Target, a bacterial DUF2249 domain-containing protein (its residues carry no prefix): MGVRADRPAALTSVTPRHLTLDVRGMEPPEPLERVLETIGDFRPGDTLRLVIDCEPRPLFRILAQNGYAWRVDPGTSSRFEITIGVRDDAGEPQR

Starting antibody Fv (chains H: and L:, each numbered sequentially): VH: EVQLQESGPSLVKPSQTLSLTCSVTGDSITNNDWNWIRKFPGNKLEYMGYISYSGDTHYNPSLESRISITRDTSKNQYYLQLNSVTTEDTATYFCARDTEYIPADYWGQGTTLTVSS VL: QAVVTQESALTTSPGETVTLTCRSSTGTYGGVIYANWVQEKPDHLFTGLIGGRGNRVPGVPARFSGSLIGDKAALTITGAQTEDEAIYFCALADVIFDVFGGGTKLTVL

Structure prediction before any mutation:
Amino acid sequence: MGVRADRPAALTSVTPRHLTLDVRGMEPPEPLERVLETIGDFRPGDTLRLVIDCEPRPLFRILAQNGYAWRVDPGTSSRFEITIGVRDDAGEPQR
Amino acid sequence: EVQLQESGPSLVKPSQTLSLTCSVTGDSITNNDWNWIRKFPGNKLEYMGYISYSGDTHYNPSLESRISITRDTSKNQYYLQLNSVTTEDTATYFCARDTEYIPADYWGQGTTLTVSS
Amino acid sequence: QAVVTQESALTTSPGETVTLTCRSSTGTYGGVIYANWVQEKPDHLFTGLIGGRGNRVPGVPARFSGSLIGDKAALTITGAQTEDEAIYFCALADVIFDVFGGGTKLTVL
């Protein structure tokens, strides 16, 4: 009776997720809910690109308080794009 | 030591404009973000808005048509203007500082405004 | 705009542990509790206490701590003191600005 050994299932390499969320036109508290819902299960290397027209100072305090890091860039269609990820030892988002 | 002090009138008539000053010592208003907060007679607190370290302003949508926050960095002061006041604007007005980690860590002692004819 | 709900009043005794809670009308934020706590003592004497879970304002006693309990932010006072009698407000973050709760009057008898 020959049962070929199956190839071990390749341990699926978990590719970092690079998500985008555009919150322009949303009414509070939806922007915050969507951001937090998205980043809540982030692993190192996961990122969220937040598309927004205001500099979200209260969000930054939340991120700082909870082990996230961010980078602010000019947006291509918005005033800002904020890249959010899990903080590394240097205080940068993990890529 | 960071200190904030509100100053302005204690009585204003309906339809007039309220103007308040917050004087800051122990920190520069070009660091951190700077709030106006008010407490109504029924113990309700309301964030009115803030001016950021860079001078950008953000207002509570409920006040956006009537509120203006400005600053003078050479005096280390920032200002509240609230137009077209009514008796519902009767409150104690506070300025407060937001840091990167802690919002409203230090407050002024408050200035009470009554709107009455 | 979100409605932020707090207990209207709580009573405790010196030495007891008491927990104040703060909840958004929109429910949990996926375990993100970004409540900031302030204390009001008589004559409109406001002081910040805690940002988030562990950022105490300098000088705030270690008996004050912030945490999550279910879908609520919590302020715990471990070993309450008579001077802790005050009104405690939470503020829950929004992206642009924060929203205050109605405040909890804490009585220490």

All structures and binding effects here come from predicted complexes, and none is measured.

## Mutant 1

The swaps are H:Y53→W in CDR-H2, where tyrosine rests on R57, and L:V32→F in CDR-L1, where valine touches L36. The mutant scores below the starting design. It has no reliable pose, so crowding by the larger rings is only a guess.

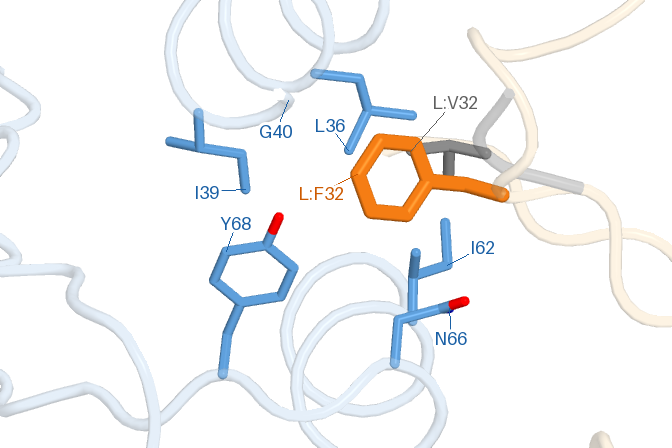
L:V32→F near L36, I39 and N66, with the old side chain gray, the new one orange and target residues blue. Only one of the repeated predictions is pictured each time, with dashes for its possible hydrogen bonds; some don't hold up in repeat predictions, and the text doesn't count them.

## Mutant 2

H:Y101→E replaces a CDR-H3 tyrosine that touches A64 and makes a backbone hydrogen bond to Q65. L:V32→I changes the L36 contact. In CDR-L3, L:D94→E alters a neighbor of P28, and L:D98→Y an aspartate that grazes P58 and R61.

Computed binding goes up sharply, making this the working design. L:I32 reaches I39, N66 and Y68 as well as L36, while L:Y98 lies against P58 and hydrogen-bonds to R61. L:E94 shifts to P29, H:E101 keeps the backbone bond, and H:D33 gains a salt bridge to R61. Fuller packing and a better-held R61 probably help, though no swap is isolated.

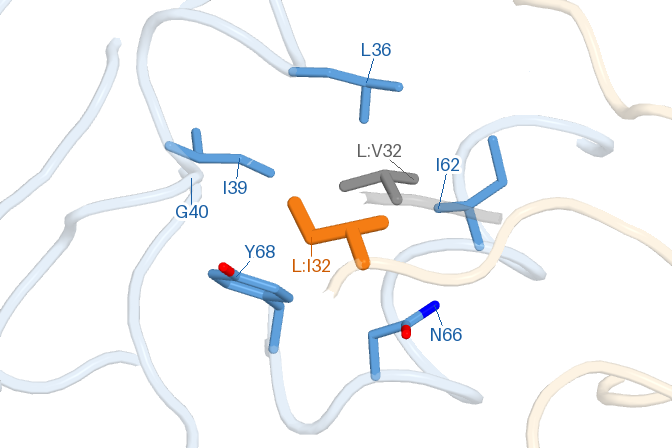
L:V32→I with L36, I39, N66 and Y68.

## Mutant 3

L:I32→V and L:Y98→D undo two of those swaps. L:V95→L changes a CDR-L3 valine set among P31, L32 and P56 and backbone-bonded to L59, and L:F97→R removes a ring from P28.

This ranks far lower than the working design. L:V32 loses I39 and Y68, L:L95 reaches I52 but drops the backbone bond, and L:R97 only skims P28. L:D98 forms a salt bridge to R61 while H:D33 loses its own. The new charge pair apparently cannot offset these losses.

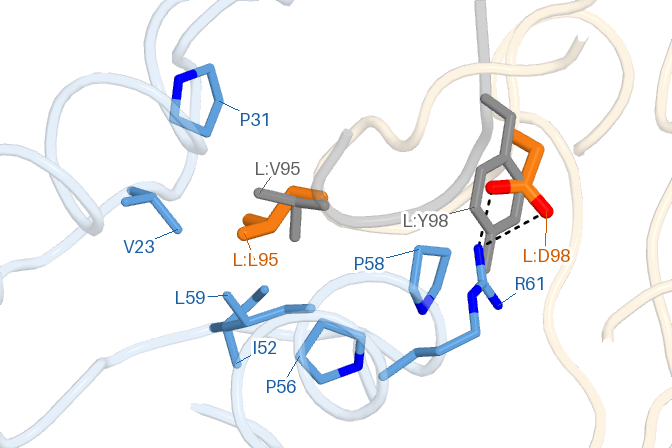
L:V95→L and L:Y98→D with P31, I52, P58, L59 and R61.

## Mutant 4

H:D56→S removes a CDR-H2 negative charge close to E55, and L:G31→K lengthens a CDR-L1 residue at the edge of N66. Computed binding goes down steeply, and the complex is too uncertain to interpret. Any relief from charge repulsion may be outweighed by losing a flexible glycine or a useful aspartate.

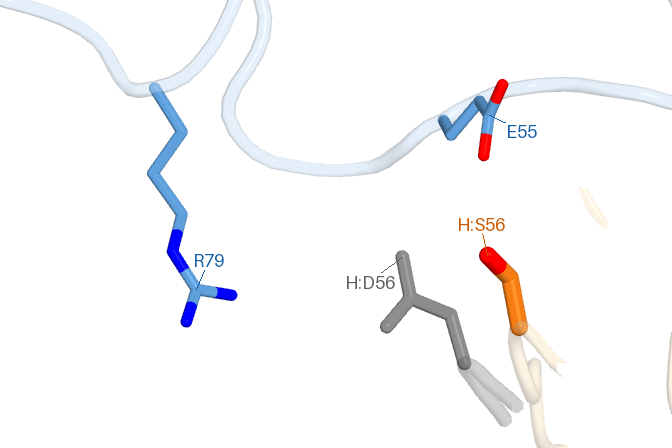
H:D56→S with E55 and R79.

## Mutant 5

H:Y53→K and H:E101→G change the residues meeting R57 and Q65. L:T26→Y enlarges a CDR-L1 contact with E33, and L:Y98→F deletes the hydroxyl available to R61. The result scores far below the working design, with no trustworthy pose. Lysine could repel R57, and phenylalanine cannot make tyrosine's hydrogen bond.

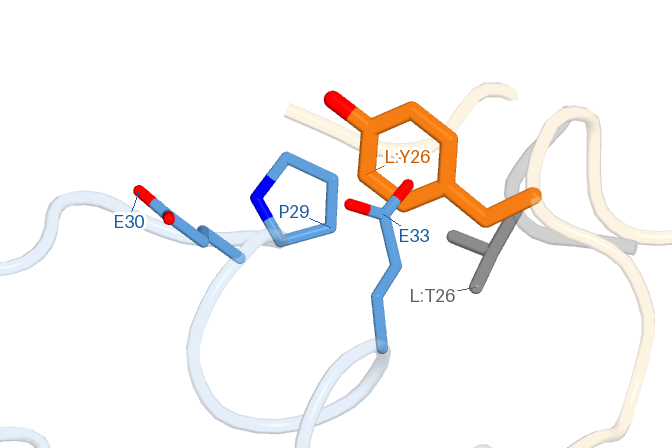
L:T26→Y, laid onto the working design's pose, with P29, E30 and E33.

## Mutant 6

In CDR-L1, L:Y29→W changes a ring against L36 and E37, and L:I33→W a residue backbone-bonded to N66. L:G51→Y in the framework and L:G52→S in CDR-L2 replace glycines that brush Q65.

The mutant ranks much lower. L:W29 adds E33 and L:S52 hydrogen-bonds to Q65, but L:W33 and L:Y51 find no lasting partner, and L:I32 leaves L36. The added bulk may disturb the loops' fit against the target helices.

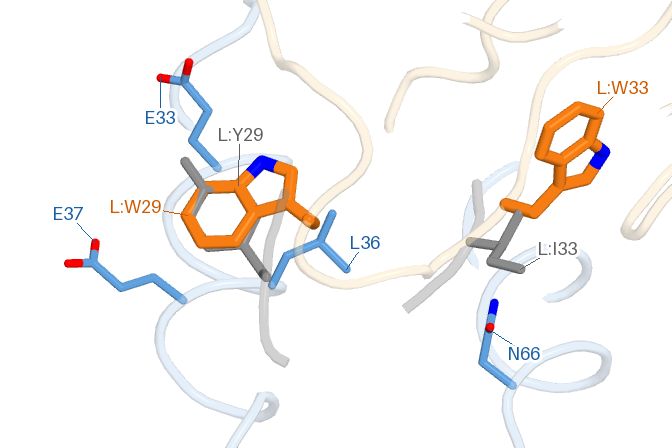
L:Y29→W and L:I33→W with E33, L36, E37 and N66.

## Mutant 7

H:I102→F enlarges a CDR-H3 residue on the fringe of R61 and Q65, while L:F97→V shrinks the one covering P28. Computed binding goes down a long way. H:F102 makes no consistent contact, and L:V97 leaves P28 and merely grazes P58. Aromatic rings stack well on proline, so that loss plausibly contributes.

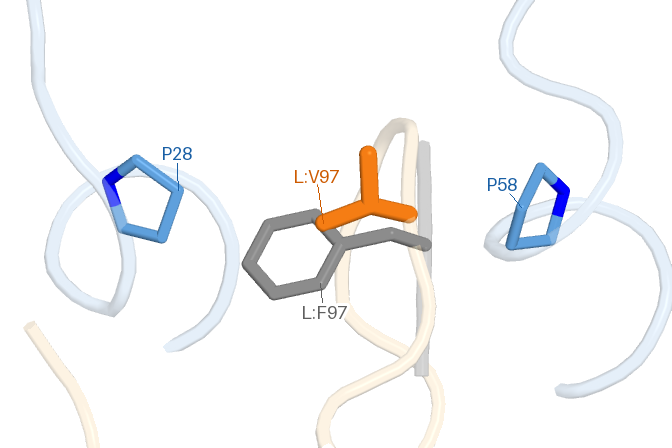
L:F97→V with P28 and P58.

## Mutant 8

H:D33→S replaces the CDR-H1 aspartate paired with R57 and R61. L:Y34→P changes a CDR-L1 ring touching L32, L36 and I62, while L:A93→I and L:E94→N alter CDR-L3 contacts with I62 and P29.

This scores far below the working design and yields no dependable pose. Serine cannot form the salt bridges and proline may distort its loop, so either could be responsible.

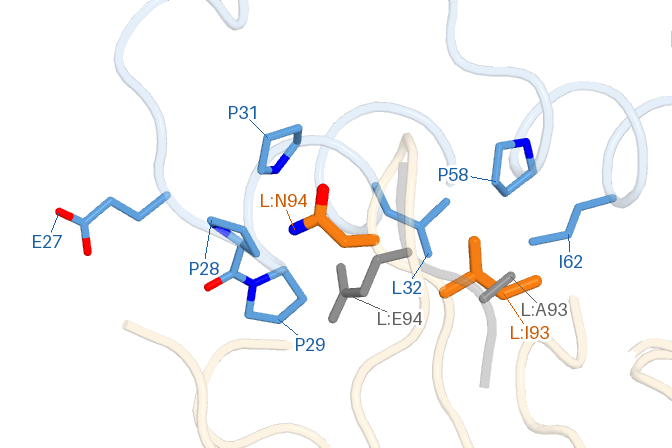
L:E94→N and L:A93→I with P29, L32 and I62.

## Mutant 9

L:V95→W puts a large ring at the valine's site among P31, L32 and P56, and L:Y98→I replaces the partner of P58 and R61.

The pair ranks far lower. L:W95 reaches further hydrophobic residues, including V23, V35 and I52, but loses the backbone bond to L59. L:I98 has no stable contact, H:D33 releases R61, and H:Y50 parts from P58. Deeper burial seems not to compensate for loosening the hold around P58.

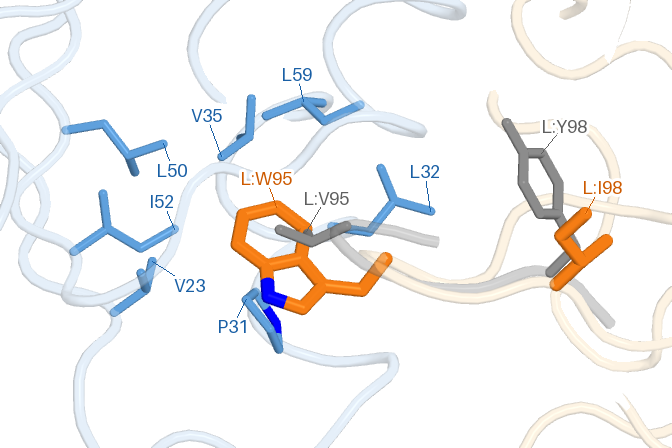
L:V95→W and L:Y98→I with V23, V35, I52 and L59.

## Mutant 10

H:Y53→F removes a hydroxyl beside R57. L:Y29→S and L:F97→N take rings off L36 and P28 respectively, and L:G30→Q changes a CDR-L1 glycine near G40. Computed binding goes down heavily, leaving no credible pose. Trading two aromatic contacts for small polar groups is one likely cause.

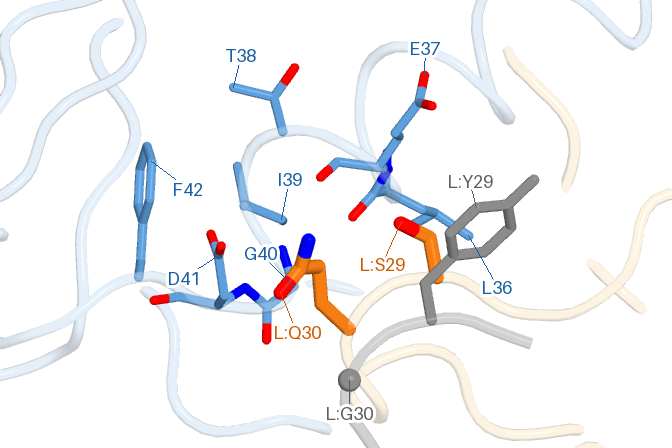
L:Y29→S and L:G30→Q, laid onto the working design's pose, with L36, E37 and G40.

## Mutant 11

H:H58→A trims a CDR-H2 histidine touching C54, and H:P103→A replaces a CDR-H3 proline against R61.

The mutant scores above the working design and takes its place. H:A58 still touches C54, while H:A103 has no persistent contact. H:S52 now meets R57 and L:I32 gains a backbone bond to N66, although H:E101 loses its bond to Q65. The smaller residues may let the loops settle better, but the contacts give no clear explanation.

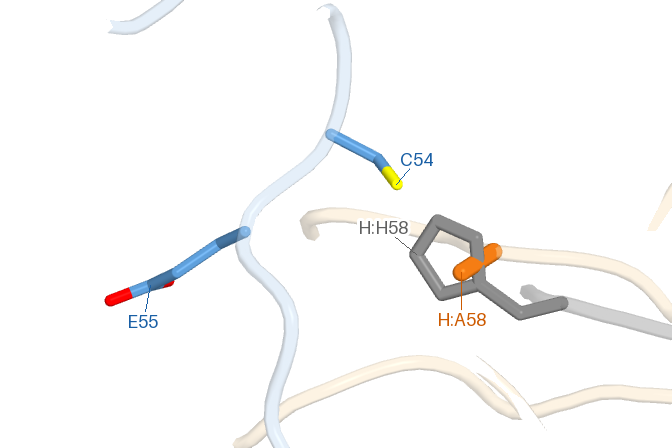
H:H58→A with C54 and E55.

## Mutant 12

Three swaps remove aspartates: H:D33→N (paired with R57 and R61), H:D56→L (now paired with R79 and bonded to the E55 backbone) and H:D98→Y (in CDR-H3, paired with R61). L:G31→P changes the glycine near N66.

This ranks much lower, and the antibody docks differently. H:L56 lands by L36 and I39, H:Y98 bonds to E33, and H:N33 and L:P31 lack steady partners. The acids probably help orient the antibody on the arginines.

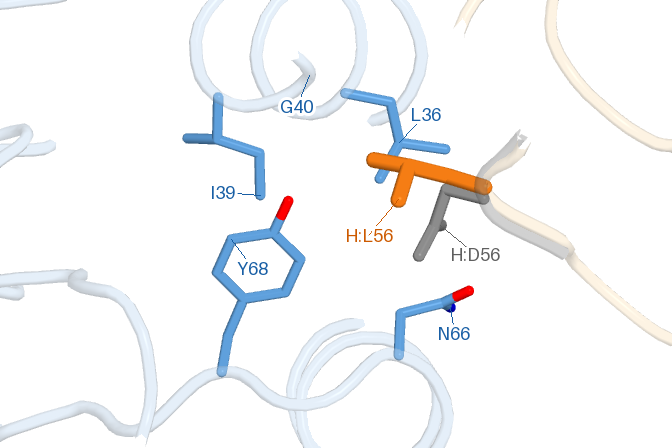
H:D56→L with L36, I39 and Y68, the old binder laid onto the new pose.

## Mutant 13

L:Y29→F removes a hydroxyl from a residue now hydrogen-bonded to E33, and L:E94→D shortens the P29 contact. L:V95→F enlarges the valine against P31, L32 and L59, and L:Y98→D again replaces the ring on P58.

Computed binding goes down. L:F95 reaches V23, L50 and I52 with its backbone bond intact, and L:D94 keeps P29, but L:F29 loses the E33 bond. L:D98 pairs with R61 as H:D33 and H:D98 let go, suggesting that it competes with them.

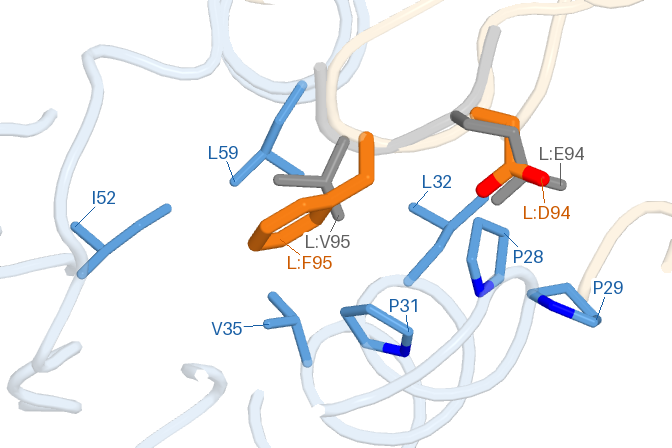
L:V95→F and L:E94→D with P29, P31, L32, I52 and L59.

## Mutant 14

H:E100→L replaces a CDR-H3 glutamate paired with R95, and L:R53→K a CDR-L2 arginine bonded to the Q65 backbone.

The mutant scores about level with the working design, which stays unchanged. H:L100 nestles against F60, R61, A64, W70 and R95, while L:K53 touches Q65 without the bond. New hydrophobic contact may balance the lost polar interactions.

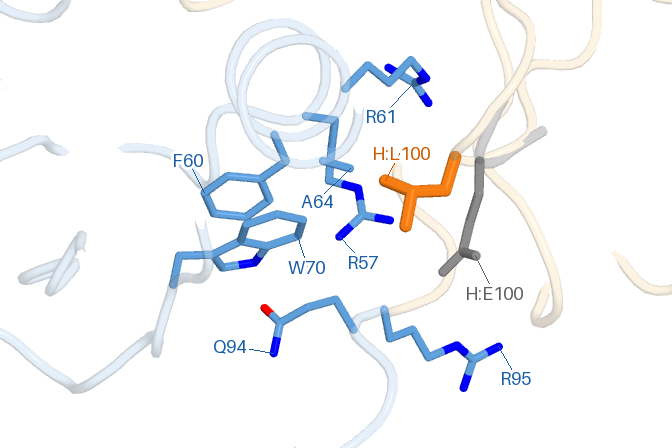
H:E100→L with F60, A64, W70 and R95.

## Mutant 15

L:T26→P and L:F97→Y change the residues resting on P29 and P28. The result ranks lower. Both new side chains keep those partners, so the contacts do not explain the drop.

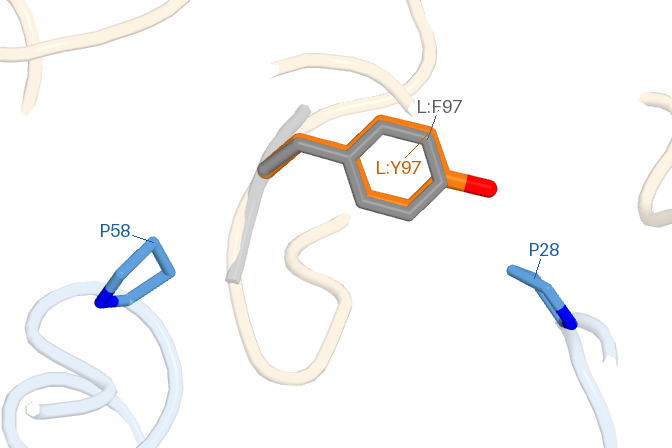
L:F97→Y with P28 and P58.

## Mutant 16

H:Y53→R changes the ring on R57, and L:G31→D the glycine near N66. L:V95→L and L:F97→L alter the contacts with P31, L32 and L59 and with P28.

This scores below the working design. L:L95 adds I52, but L:L97 slips off P28, L:D31 finds no partner, and H:R53 sits near the like-charged R57. Repulsion and the uncovered proline may both count.

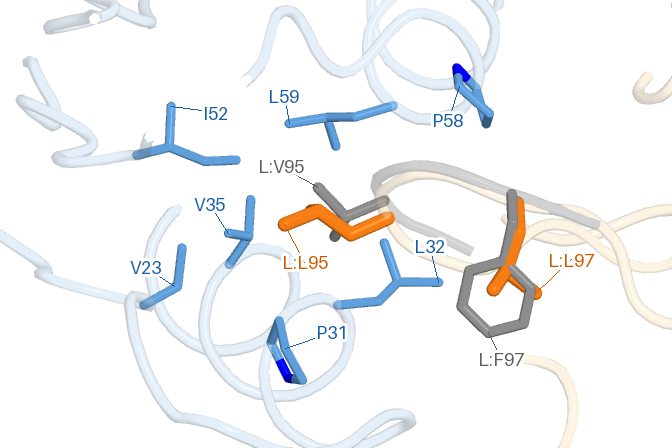
L:V95→L and L:F97→L with P31, I52, P58 and L59.

## Mutant 17

H:Y53→D puts an acid in place of the ring on R57. In CDR-L3, L:E94→V changes the P29 contact, L:V95→L the valine bonded to L59, and L:Y98→M the partner of P58 and R61.

Computed binding goes down sharply. H:D53 forms a salt bridge with R57 and L:L95 keeps the valine's contacts, but L:V94 only brushes P29. L:M98 touches P58 without bonding to R61, which also loses H:D33 and H:D98. That broken network probably outweighs the new charge pair.

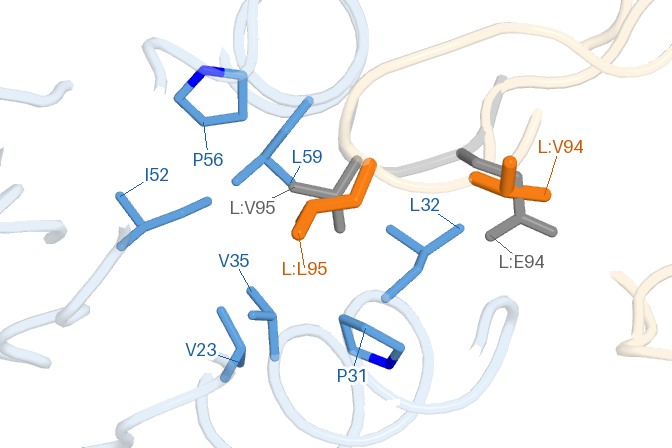
L:V95→L and L:E94→V with P31, L32 and L59.

## What the predictions favor

Mutant 11 is the best design, ranking far higher than the start with a confidently modelled interface. It carries H:H58→A, H:Y101→E, H:P103→A, L:V32→I, L:D94→E and L:D98→Y.

Its sequence: VH: EVQLQESGPSLVKPSQTLSLTCSVTGDSITNNDWNWIRKFPGNKLEYMGYISYSGDTAYNPSLESRISITRDTSKNQYYLQLNSVTTEDTATYFCARDTEEIAADYWGQGTTLTVSS VL: QAVVTQESALTTSPGETVTLTCRSSTGTYGGIIYANWVQEKPDHLFTGLIGGRGNRVPGVPARFSGSLIGDKAALTITGAQTEDEAIYFCALAEVIFYVFGGGTKLTVL

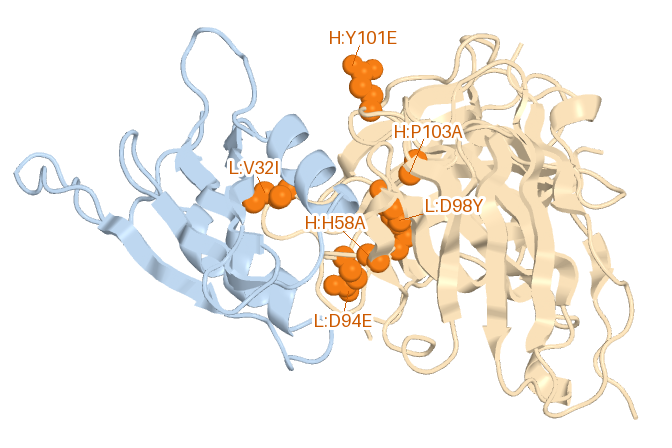
The whole final complex, with the target pale blue, the binder pale orange and side chains that differ from the start as orange spheres.

The predictions favor acids facing the target's arginines: H:D33 at R57 and R61, H:D98 at R61, and H:D56 at R79. They also favor aromatic rings on R57 (H:Y50, H:Y53), P28 (L:F97) and P58 (L:Y98, which also bonds to R61). The helical face around L32, L36 and I62 suits moderate aliphatic residues at L:V95, L:I32 and L:I33, with L:Y29 bonding to E33. Alanine suffices at H:58 and H:103, and H:100 tolerates leucine, at least alongside L:R53→K.

The models argue against stripping those acids, placing positive charge beside R57, or replacing the rings, even with similar ones. Larger residues at L:95 can reach deeper but never come with an improvement. Every mutant combines swaps, so these preferences are inferences from groups of changes.